Q: What is the target?

A: It is a DUF4375 domain-containing protein from Exiguobacterium, possibly just one domain of it. The site is mostly helical, with hydrophobic side chains beside a strongly acidic stretch.

Q: The binder is an antibody Fv, and these are the sequences.

Target: MKKMKVGELRTELKQFDQNELIELIVGLYKQHADVKVTLNRYFMEGFEGEEMVRLCKKIVKLTEGKASYFANFNLLREGAAIVKEAERFKDKLLTERVRIFYLTHFAGYVANVGQMLERQAPRELEVFFNHFEKVMELIQQDPGLLLPIEDEVGDMLEELPLEQKEDIIAFWEHQNEWARQQLGI

Starting design: VH: QVQLEQSGAEVKKPGSSVKVSCKASGPPSYEPYMSWVRQAPGQGLEWMGRINTLLGKANYAQKFQGRVTFTADKSTATSYMELRSLKSEDTAVYYCARKGGGYSSVGFMVWGLGTTVTVSS VL: DIVMTQSPLSLPVIPGEPASISCRSSQSLVSSSRGNDLDWYLQKPGQSPQLLIYLVSNRASGVPDRFSGSGSGTDFTLTISRVEAEDVGVYYCLQSFDRRLRTFGGGTKLEIK

Folding the sequences together gives this model.
């Protein structure tokens, strides 16, 4: 089934009065998260900063007051969705600060679960590595991103409670060398 | 524009503690770190440490380890520095400072006006 | 700890003349994954410090182009091509190479003769 071209859509929309157009836009706002973000960014000053704090609080709530083992299902499924929600702002720095916050919180939780159960958490490790790789890929696309996030990533890696810590640090250091060469520093 | 508003001057006795506040005003920032820097009378600047205000996690310069605690309250956008077991050598102006937001977010772009703490018997 | 040593401690200048301030670190600020994390700050009389230069040579927003920075490794220099009366104050370098322990230089007081 063919989609309506923009010109055809414009012709149909011109037949609506102002109240009908308002209700259409309000309806889209209610139904689509991307429309909510777009309109709130347009009308609300400081919206992105407030949303970053809200998303970080949602990440904390995934494990707050819960038994350690059962909370990891929340981290695996809902944590990734929270980071994806940040991506709707189309602001690389905002997205990566939420992702690094998630990684830091998640790594600390995985270490606690491992100590309590005395076994590896291979699915949790896979999720961690997939998200960490996305940080690296974004720096490869935009080397300037290294500078504002370097301290956050460095702090996360120094406190990393995972057996793979040294390998992750080595990969990060290689990425930093490359990115600094691209920036001429 | 973000501004950092610090609490007022304090006079303390040796052995007591002081808690200095630093409130960020204006639009929320992407920058999570708040640093604390002090300056004794006629002396240079001394970095004390920093706190990640989103995680609530701090690290301290070794000189202050065990004597200082940084905290943050996200609901009021306020950071705190508490220095314990005060000595006369702790007489100084205490600053909060942070990076600016965005891709050029390096160096301490934003400073509080400073809080004078005087430790005397 | 990385010790930052500034020279001179005091620098009297005539307006319109150039000035140079040196900062030396006790160890190299360059490694395979980090490099030249050195900033310069000016503290004017009665004011909080303000950022002048970051990453050795990059001017902060609003800083006049008469300020420039150079150097690498252990030796860094702040240069003012033509000193003006408003440049009076104390200049500090700051290393951020050690993320957990940043250290300032001892300061250089710039004065008008």
């Amino acid at each position: 089934m063919k989609k309506m071209k923009v010109g055809e859509l414009r012709t149909e929309l011109k037949q609506f009065d102002q109240n009908e157009l308002i209700e259409l836009i309000v309806g889209l706002y209610k139904q689509h998260a991307d429309v909510k973000v777009t309109l709130n960014r347009y009308f609300m000053e400081g919206f992105e900063g407030e949303e970053m704090v809200r998303l970080c609080k949602k990440i904390v709530k995934l494990t707050e007051g819960k038994a350690s083992y059962f909370a990891n299902f929340n981290l695996l499924r809902e944590g990734a969705a929270i980071v994806k929600e940040a991506e709707r702002f189309k602001d690389k720095l905002l997205t990566e600060r939420v992702r690094i916050f998630y990684l830091t919180h998640f790594a600390g939780y995985v270490a606690n679960v491992g100590q309590m159960l005395e076994r590896q958490a291979p699915r949790e490790l896979e999720v961690f590595f997939n998200h960490f790789e996305k940080v690296m890929e974004l720096i490869q696309q935009d080397p300037g991103l290294l500078l504002p996030i370097e301290d956050e990533v460095g702090d996360m890696l120094e406190e990393l409670p995972l057996e793979q810590k040294e390998d992750i640090i080595a990969f990060w250091e290689h990425q930093n060398e490359w990115a600094r060469q691209q920036l001429g520093i | 524009q973000v501004q950092l508003e610090q609490s007022g001057a304090e006079v303390k006795k040796p052995g007591s503690s002081v808690k200095v506040s630093c409130k960020a005003s204006g639009p929320p920032s992407y920058e999570p770190y708040m640093s604390w820097v002090r300056q004794a009378p006629g002396q240079g600047l001394e970095w004390m440490g920093r706190i990640n205000t989103l995680l609530g996690k701090a690290n301290y310069a070794q000189k202050f380890q065990g004597r200082v605690t940084f905290t943050a309250d996200k609901s009021t956008a306020t950071s705190y520095m508490e220095l314990r077991s005060l000595k006369s050598e702790d007489t100084a102006v205490y600053y909060c400072a942070r990076k600016g937001g965005g891709y050029s977010s390096v160096g301490f772009m934003v400073w509080g006006l400073g809080t004078t703490v005087t430790v005397s018997s | 700890d990385i010790v930052m040593t500034q020279s001179p401690l005091s620098l009297p200048v005539i307006p319109g003349e150039p000035a140079s301030i040196s900062c030396r670190s006790s160890q190299s600020l360059v490694s395979s994954s980090r490099g030249n994390d050195l900033d310069w700050y000016l503290q004017k009389p009665g004011q909080s410090p303000q950022l002048l230069i970051y990453l050795v040579s990059n001017r902060a927003s609003g800083v006049p182009d008469r300020f420039s920075g150079s150097g690498s490794g252990t030796d860094f220099t702040l240069t003012i091509s033509r000193v003006e009366a408003e440049d009076v104050g104390v200049y500090y370098c700051l290393q951020s190479f050690d993320r957990r322990l940043r250290t300032f230089g001892g300061g250089t007081k710039l004065e008008i003769k």

How should I read the results?

A: All structures and binding outcomes are computational estimates, and none has been measured. Binder residues are labelled heavy or light and numbered sequentially along each chain; unlabelled residues are the target's.

Q: What do heavy P28->W and heavy Y33->F do together?

A: In CDR-H1, heavy P28 rests against G46 and G49, while heavy Y33 lies on D151 and E152 and hydrogen-bonds to D155. The pair is predicted to bind far better and becomes the working design. The pose shifts, and the tryptophan covers E48, G49, M52, L93 and R97, with a backbone hydrogen bond to G49. The phenylalanine packs against the tyrosine's acidic partners. Burying the large indole plausibly helps, but neither mutation is isolated.

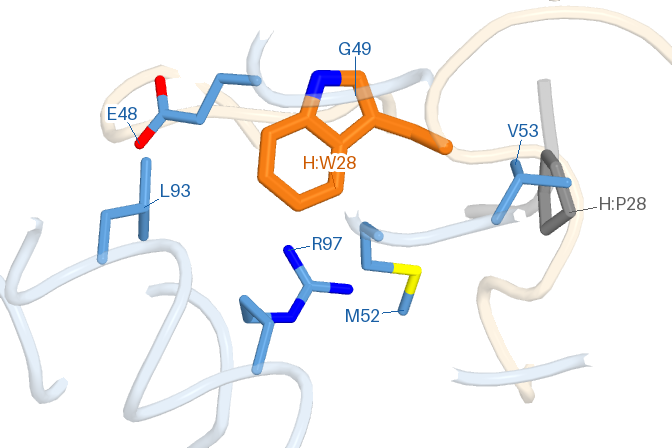
Heavy P28->W near G49, M52, L93 and R97, with the old binder laid onto the new pose, the old side chain gray, the new orange and target residues blue. Here and below, any dashes link polar atoms that lie close in one sampled model; the description keeps to bonds found in a majority of the models.

Q: And heavy W28->Y with light S32->G?

A: The tryptophan spans the patch just described; light S32, in CDR-L1, grazes E177. Computed binding hardly moves, so neither is kept. The tyrosine retains G49, M52 and the backbone bond, and the glycine still grazes E177. A smaller aromatic may suffice, though new packing by light S33 could mask a loss.

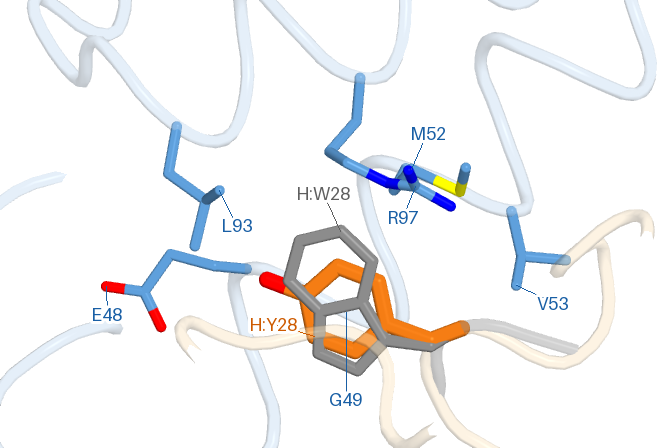
Heavy W28->Y near G49, M52, L93 and R97.

Q: What about heavy P32->F with heavy F33->Y?

A: Heavy P32 touches E152, and heavy F33 lies across D151, E152 and D155. This design is predicted to bind far worse and is dropped. No reliable pose emerges. Since the starting design accommodates the tyrosine, replacing the compact, rigid proline is the likelier cause, though that is unproven.

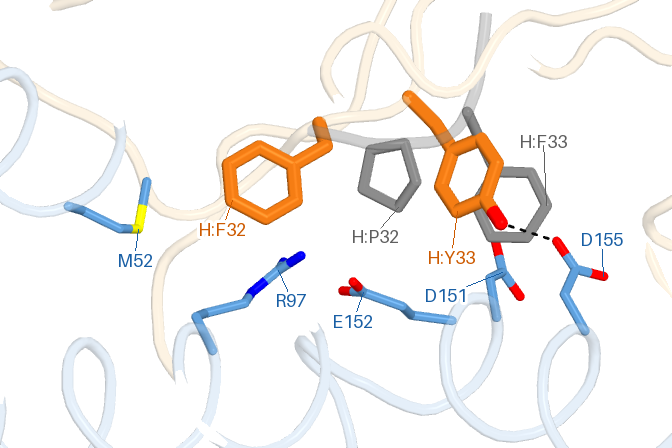
Heavy P32->F and heavy F33->Y near R97, D151, E152 and D155.

Q: How does heavy V106->I fare?

A: This CDR-H3 valine sits against L147. Predicted binding is about the same, and the valine stays. Isoleucine meets the same leucine, so its extra carbon apparently adds little.

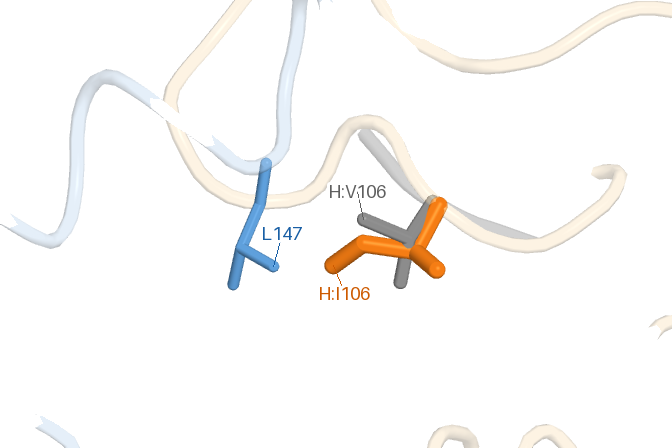
Heavy V106->I beside L147.

Q: What happens with heavy W28->T and heavy K99->N?

A: The tryptophan covers the M52 patch, and heavy K99, in CDR-H3, hydrogen-bonds to the P148 backbone. Computed binding goes down, so both are discarded. Neither replacement holds a steady contact. Lost aromatic packing and lost positive charge near an acidic surface could each contribute.

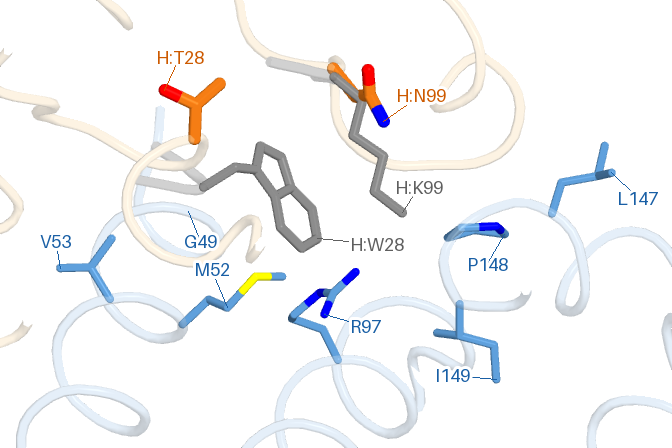
Heavy W28->T and heavy K99->N near G49, M52, R97 and P148.

Q: What does light S33->L do?

A: The serine only brushes N176 and R180. The mutation is expected to hurt and is left out. Leucine reaches E173 and E177, but their charged side chains are probably poor partners for a hydrophobic group.

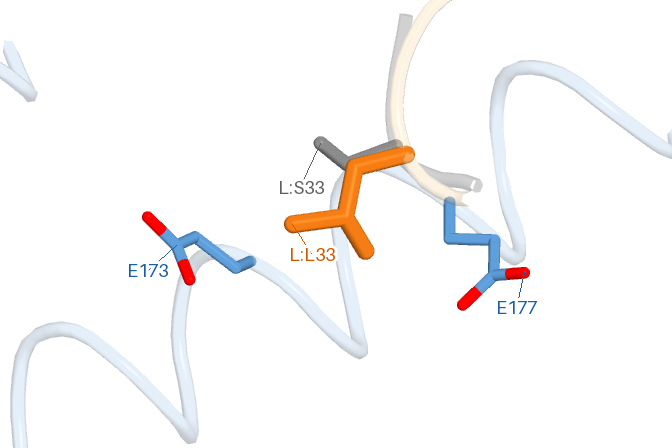
Light S33->L beside E173 and E177.

Q: And its neighbor, light S32->D?

A: That serine is at the edge of the interface, just reaching E177. The design is predicted to bind worse, so serine remains. Aspartate stays near E177, where like charges may repel. Salt bridges from light R34 to E150 and light D37 to R180 also disappear.

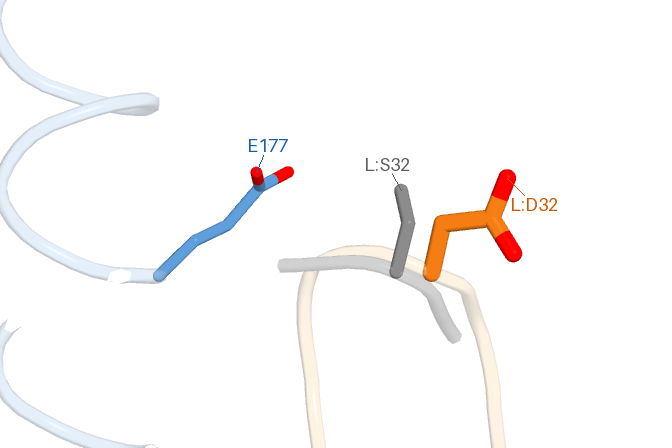
Light S32->D beside E177.

Q: What about heavy R50->N?

A: This CDR-H2 arginine forms a salt bridge with D155. Computed binding falls sharply, and the mutation is rejected. The model finds no dependable pose, suggesting that a short, neutral asparagine cannot replace the arginine's reach and charge.

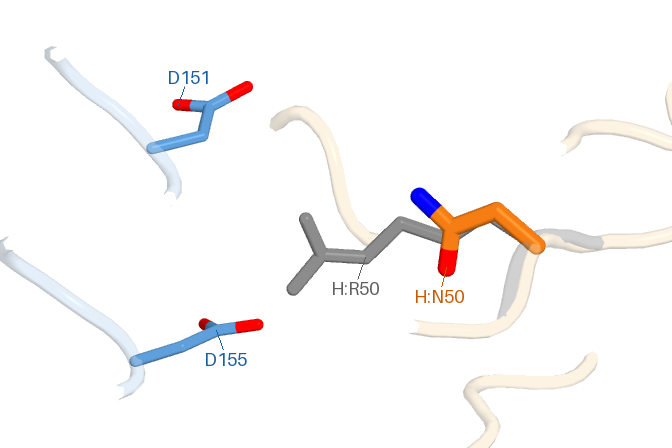
Heavy R50->N near D151 and D155, with the variant laid onto the earlier design's pose.

Q: How about light R34->D?

A: The CDR-L1 arginine pairs with E150, although it also lies near the positive R180. The swap is predicted to impair binding severely and is not kept. The pose becomes uncertain. Heavy V106->I loses the E150 bridge at no evident cost, so placing a negative charge among the target's acids may be the greater problem.

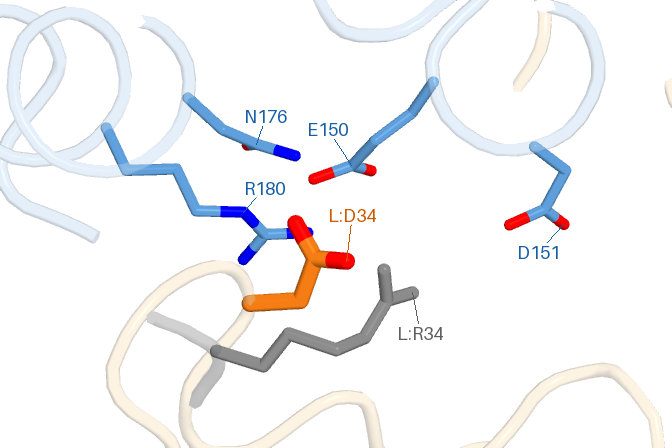
Light R34->D near E150, D151 and R180, with the variant laid onto the earlier design's pose.

Q: What comes of heavy Y30->F?

A: In the working design, this CDR-H1 tyrosine nestles among M52, V53, C56, K57 and F101. Computed binding is essentially level, and tyrosine stays. Phenylalanine keeps those partners, implying that the ring matters more than the hydroxyl.

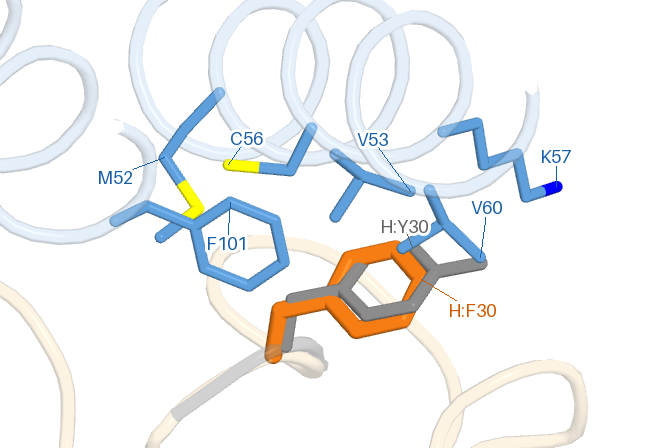
Heavy Y30->F among M52, V53, C56, K57 and F101.

Q: And heavy S29->G with heavy K99->Y?

A: The CDR-H1 serine skims V53, and the lysine bonds to the P148 backbone. Together they are expected to hurt greatly, and neither carries forward. The binder docks differently, with the tyrosine on E45 and G46 and the glycine making no lasting contact. A looser loop or the missing charge could be responsible.

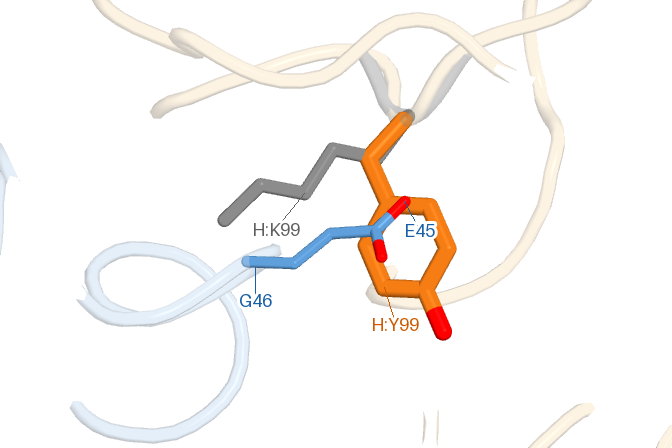
Heavy K99->Y near E45 and G46, with the old binder laid onto the new pose.

Q: What does heavy L54->V do?

A: This CDR-H2 leucine lies against F101 and T104. The mutation is predicted to improve binding and joins the working design. Valine keeps both partners and adds H105. Light R99 trades its D151 salt bridge for bridges to D155 and E158, while heavy K99 loses its bond to P148. The shorter side chain may let the binder settle more snugly.

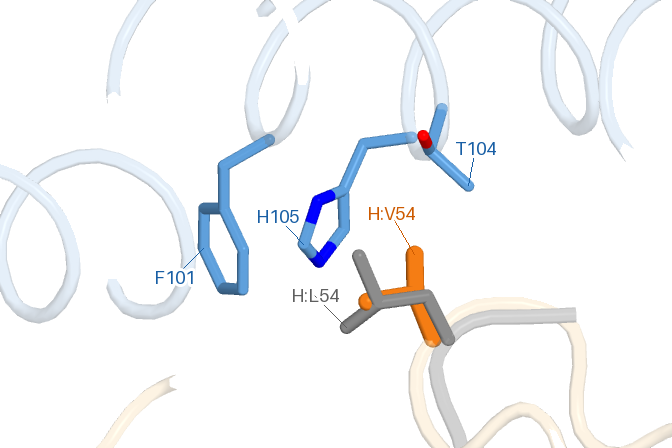
Heavy L54->V beside F101, T104 and H105.

Q: From there, what about heavy Y30->F with heavy G102->V?

A: The tyrosine occupies its hydrophobic patch, and the CDR-H3 glycine lightly touches L93 and P148. This design is predicted to bind much worse and is set aside. The phenylalanine gains V60 but loses M52, which the valine now contacts, along with a backbone hydrogen bond to R97. Heavy W28 loses E48 and its bond to G49. The added bulk may displace CDR-H1.

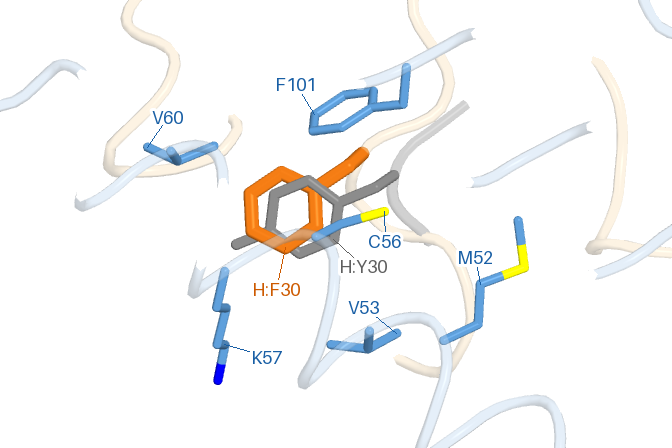
Heavy Y30->F near M52, V53, C56, V60 and F101.

Q: And heavy G102->V alone?

A: The glycine again starts just within reach of L93 and P148. Computed binding goes down, so glycine stays. Valine merely grazes L93, and framework residue heavy K74 loses H105. The contacts explain little; the loop may need glycine's flexibility.

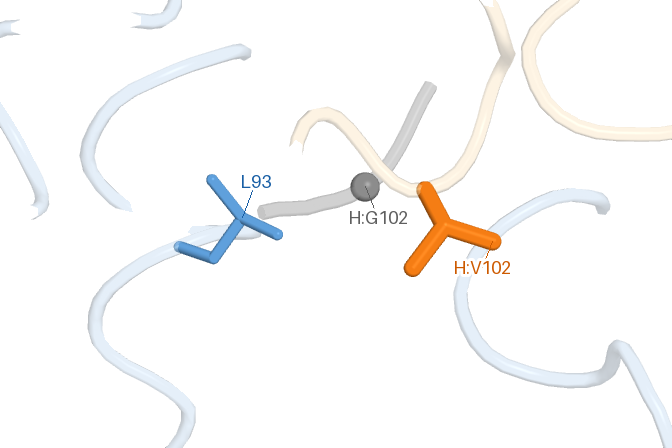
Heavy G102->V beside L93.

Q: And heavy Y30->F alone, now that heavy V54 is present?

A: The tyrosine still contacts M52, V53, C56, K57 and F101. Predicted binding is about unchanged, and the mutation is not adopted. Phenylalanine keeps those contacts and adds V60. The valine therefore seems to drive the pair's predicted loss, although the combination fares worse than either mutation alone.

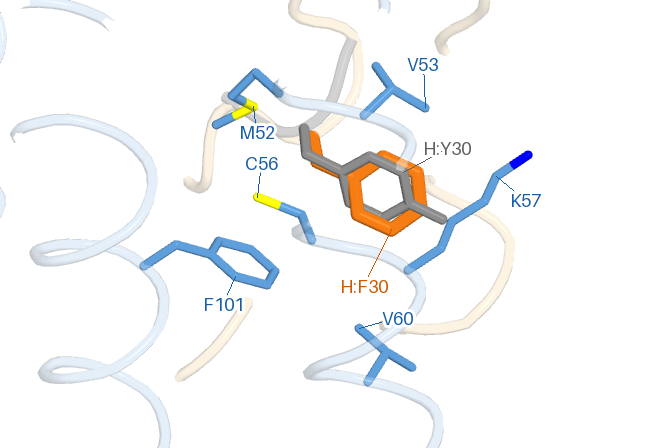
Heavy Y30->F among M52, V53, C56, K57, V60 and F101.

Q: Which design comes out best overall?

A: The one carrying heavy P28->W, heavy Y33->F and heavy L54->V. It is predicted to bind far better than the start, with a confidently modelled interface.

Final design: VH: QVQLEQSGAEVKKPGSSVKVSCKASGPWSYEPFMSWVRQAPGQGLEWMGRINTVLGKANYAQKFQGRVTFTADKSTATSYMELRSLKSEDTAVYYCARKGGGYSSVGFMVWGLGTTVTVSS VL: DIVMTQSPLSLPVIPGEPASISCRSSQSLVSSSRGNDLDWYLQKPGQSPQLLIYLVSNRASGVPDRFSGSGSGTDFTLTISRVEAEDVGVYYCLQSFDRRLRTFGGGTKLEIK

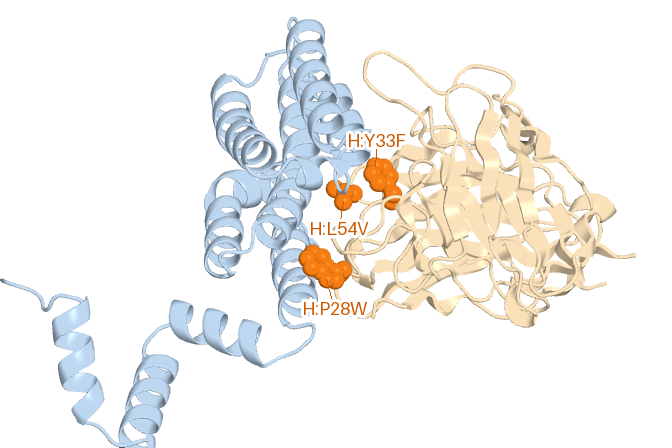
The whole final complex, with the target pale blue, the binder pale orange and side chains that differ from the start as orange spheres.

Q: What does this target want from a binder?

A: On the hydrophobic side, the predictions favor aromatic rings at heavy 28, over G49 and M52, and at heavy 30, near V53 and F101, where tyrosine and phenylalanine serve about equally. They prefer valine to leucine at heavy 54 and accept valine or isoleucine at heavy 106.

Along the acidic stretch from E150 to E159, they favor positive side chains, most clearly heavy R50 and light R34. Heavy K99 and light R99 also form salt bridges there, while heavy P32 and heavy F33 pack against E152, though none of these is tested alone.

The predictions argue against aspartate at light 32 or 34, leucine at light 33, valine in place of heavy G102, and losing the charge of heavy R50.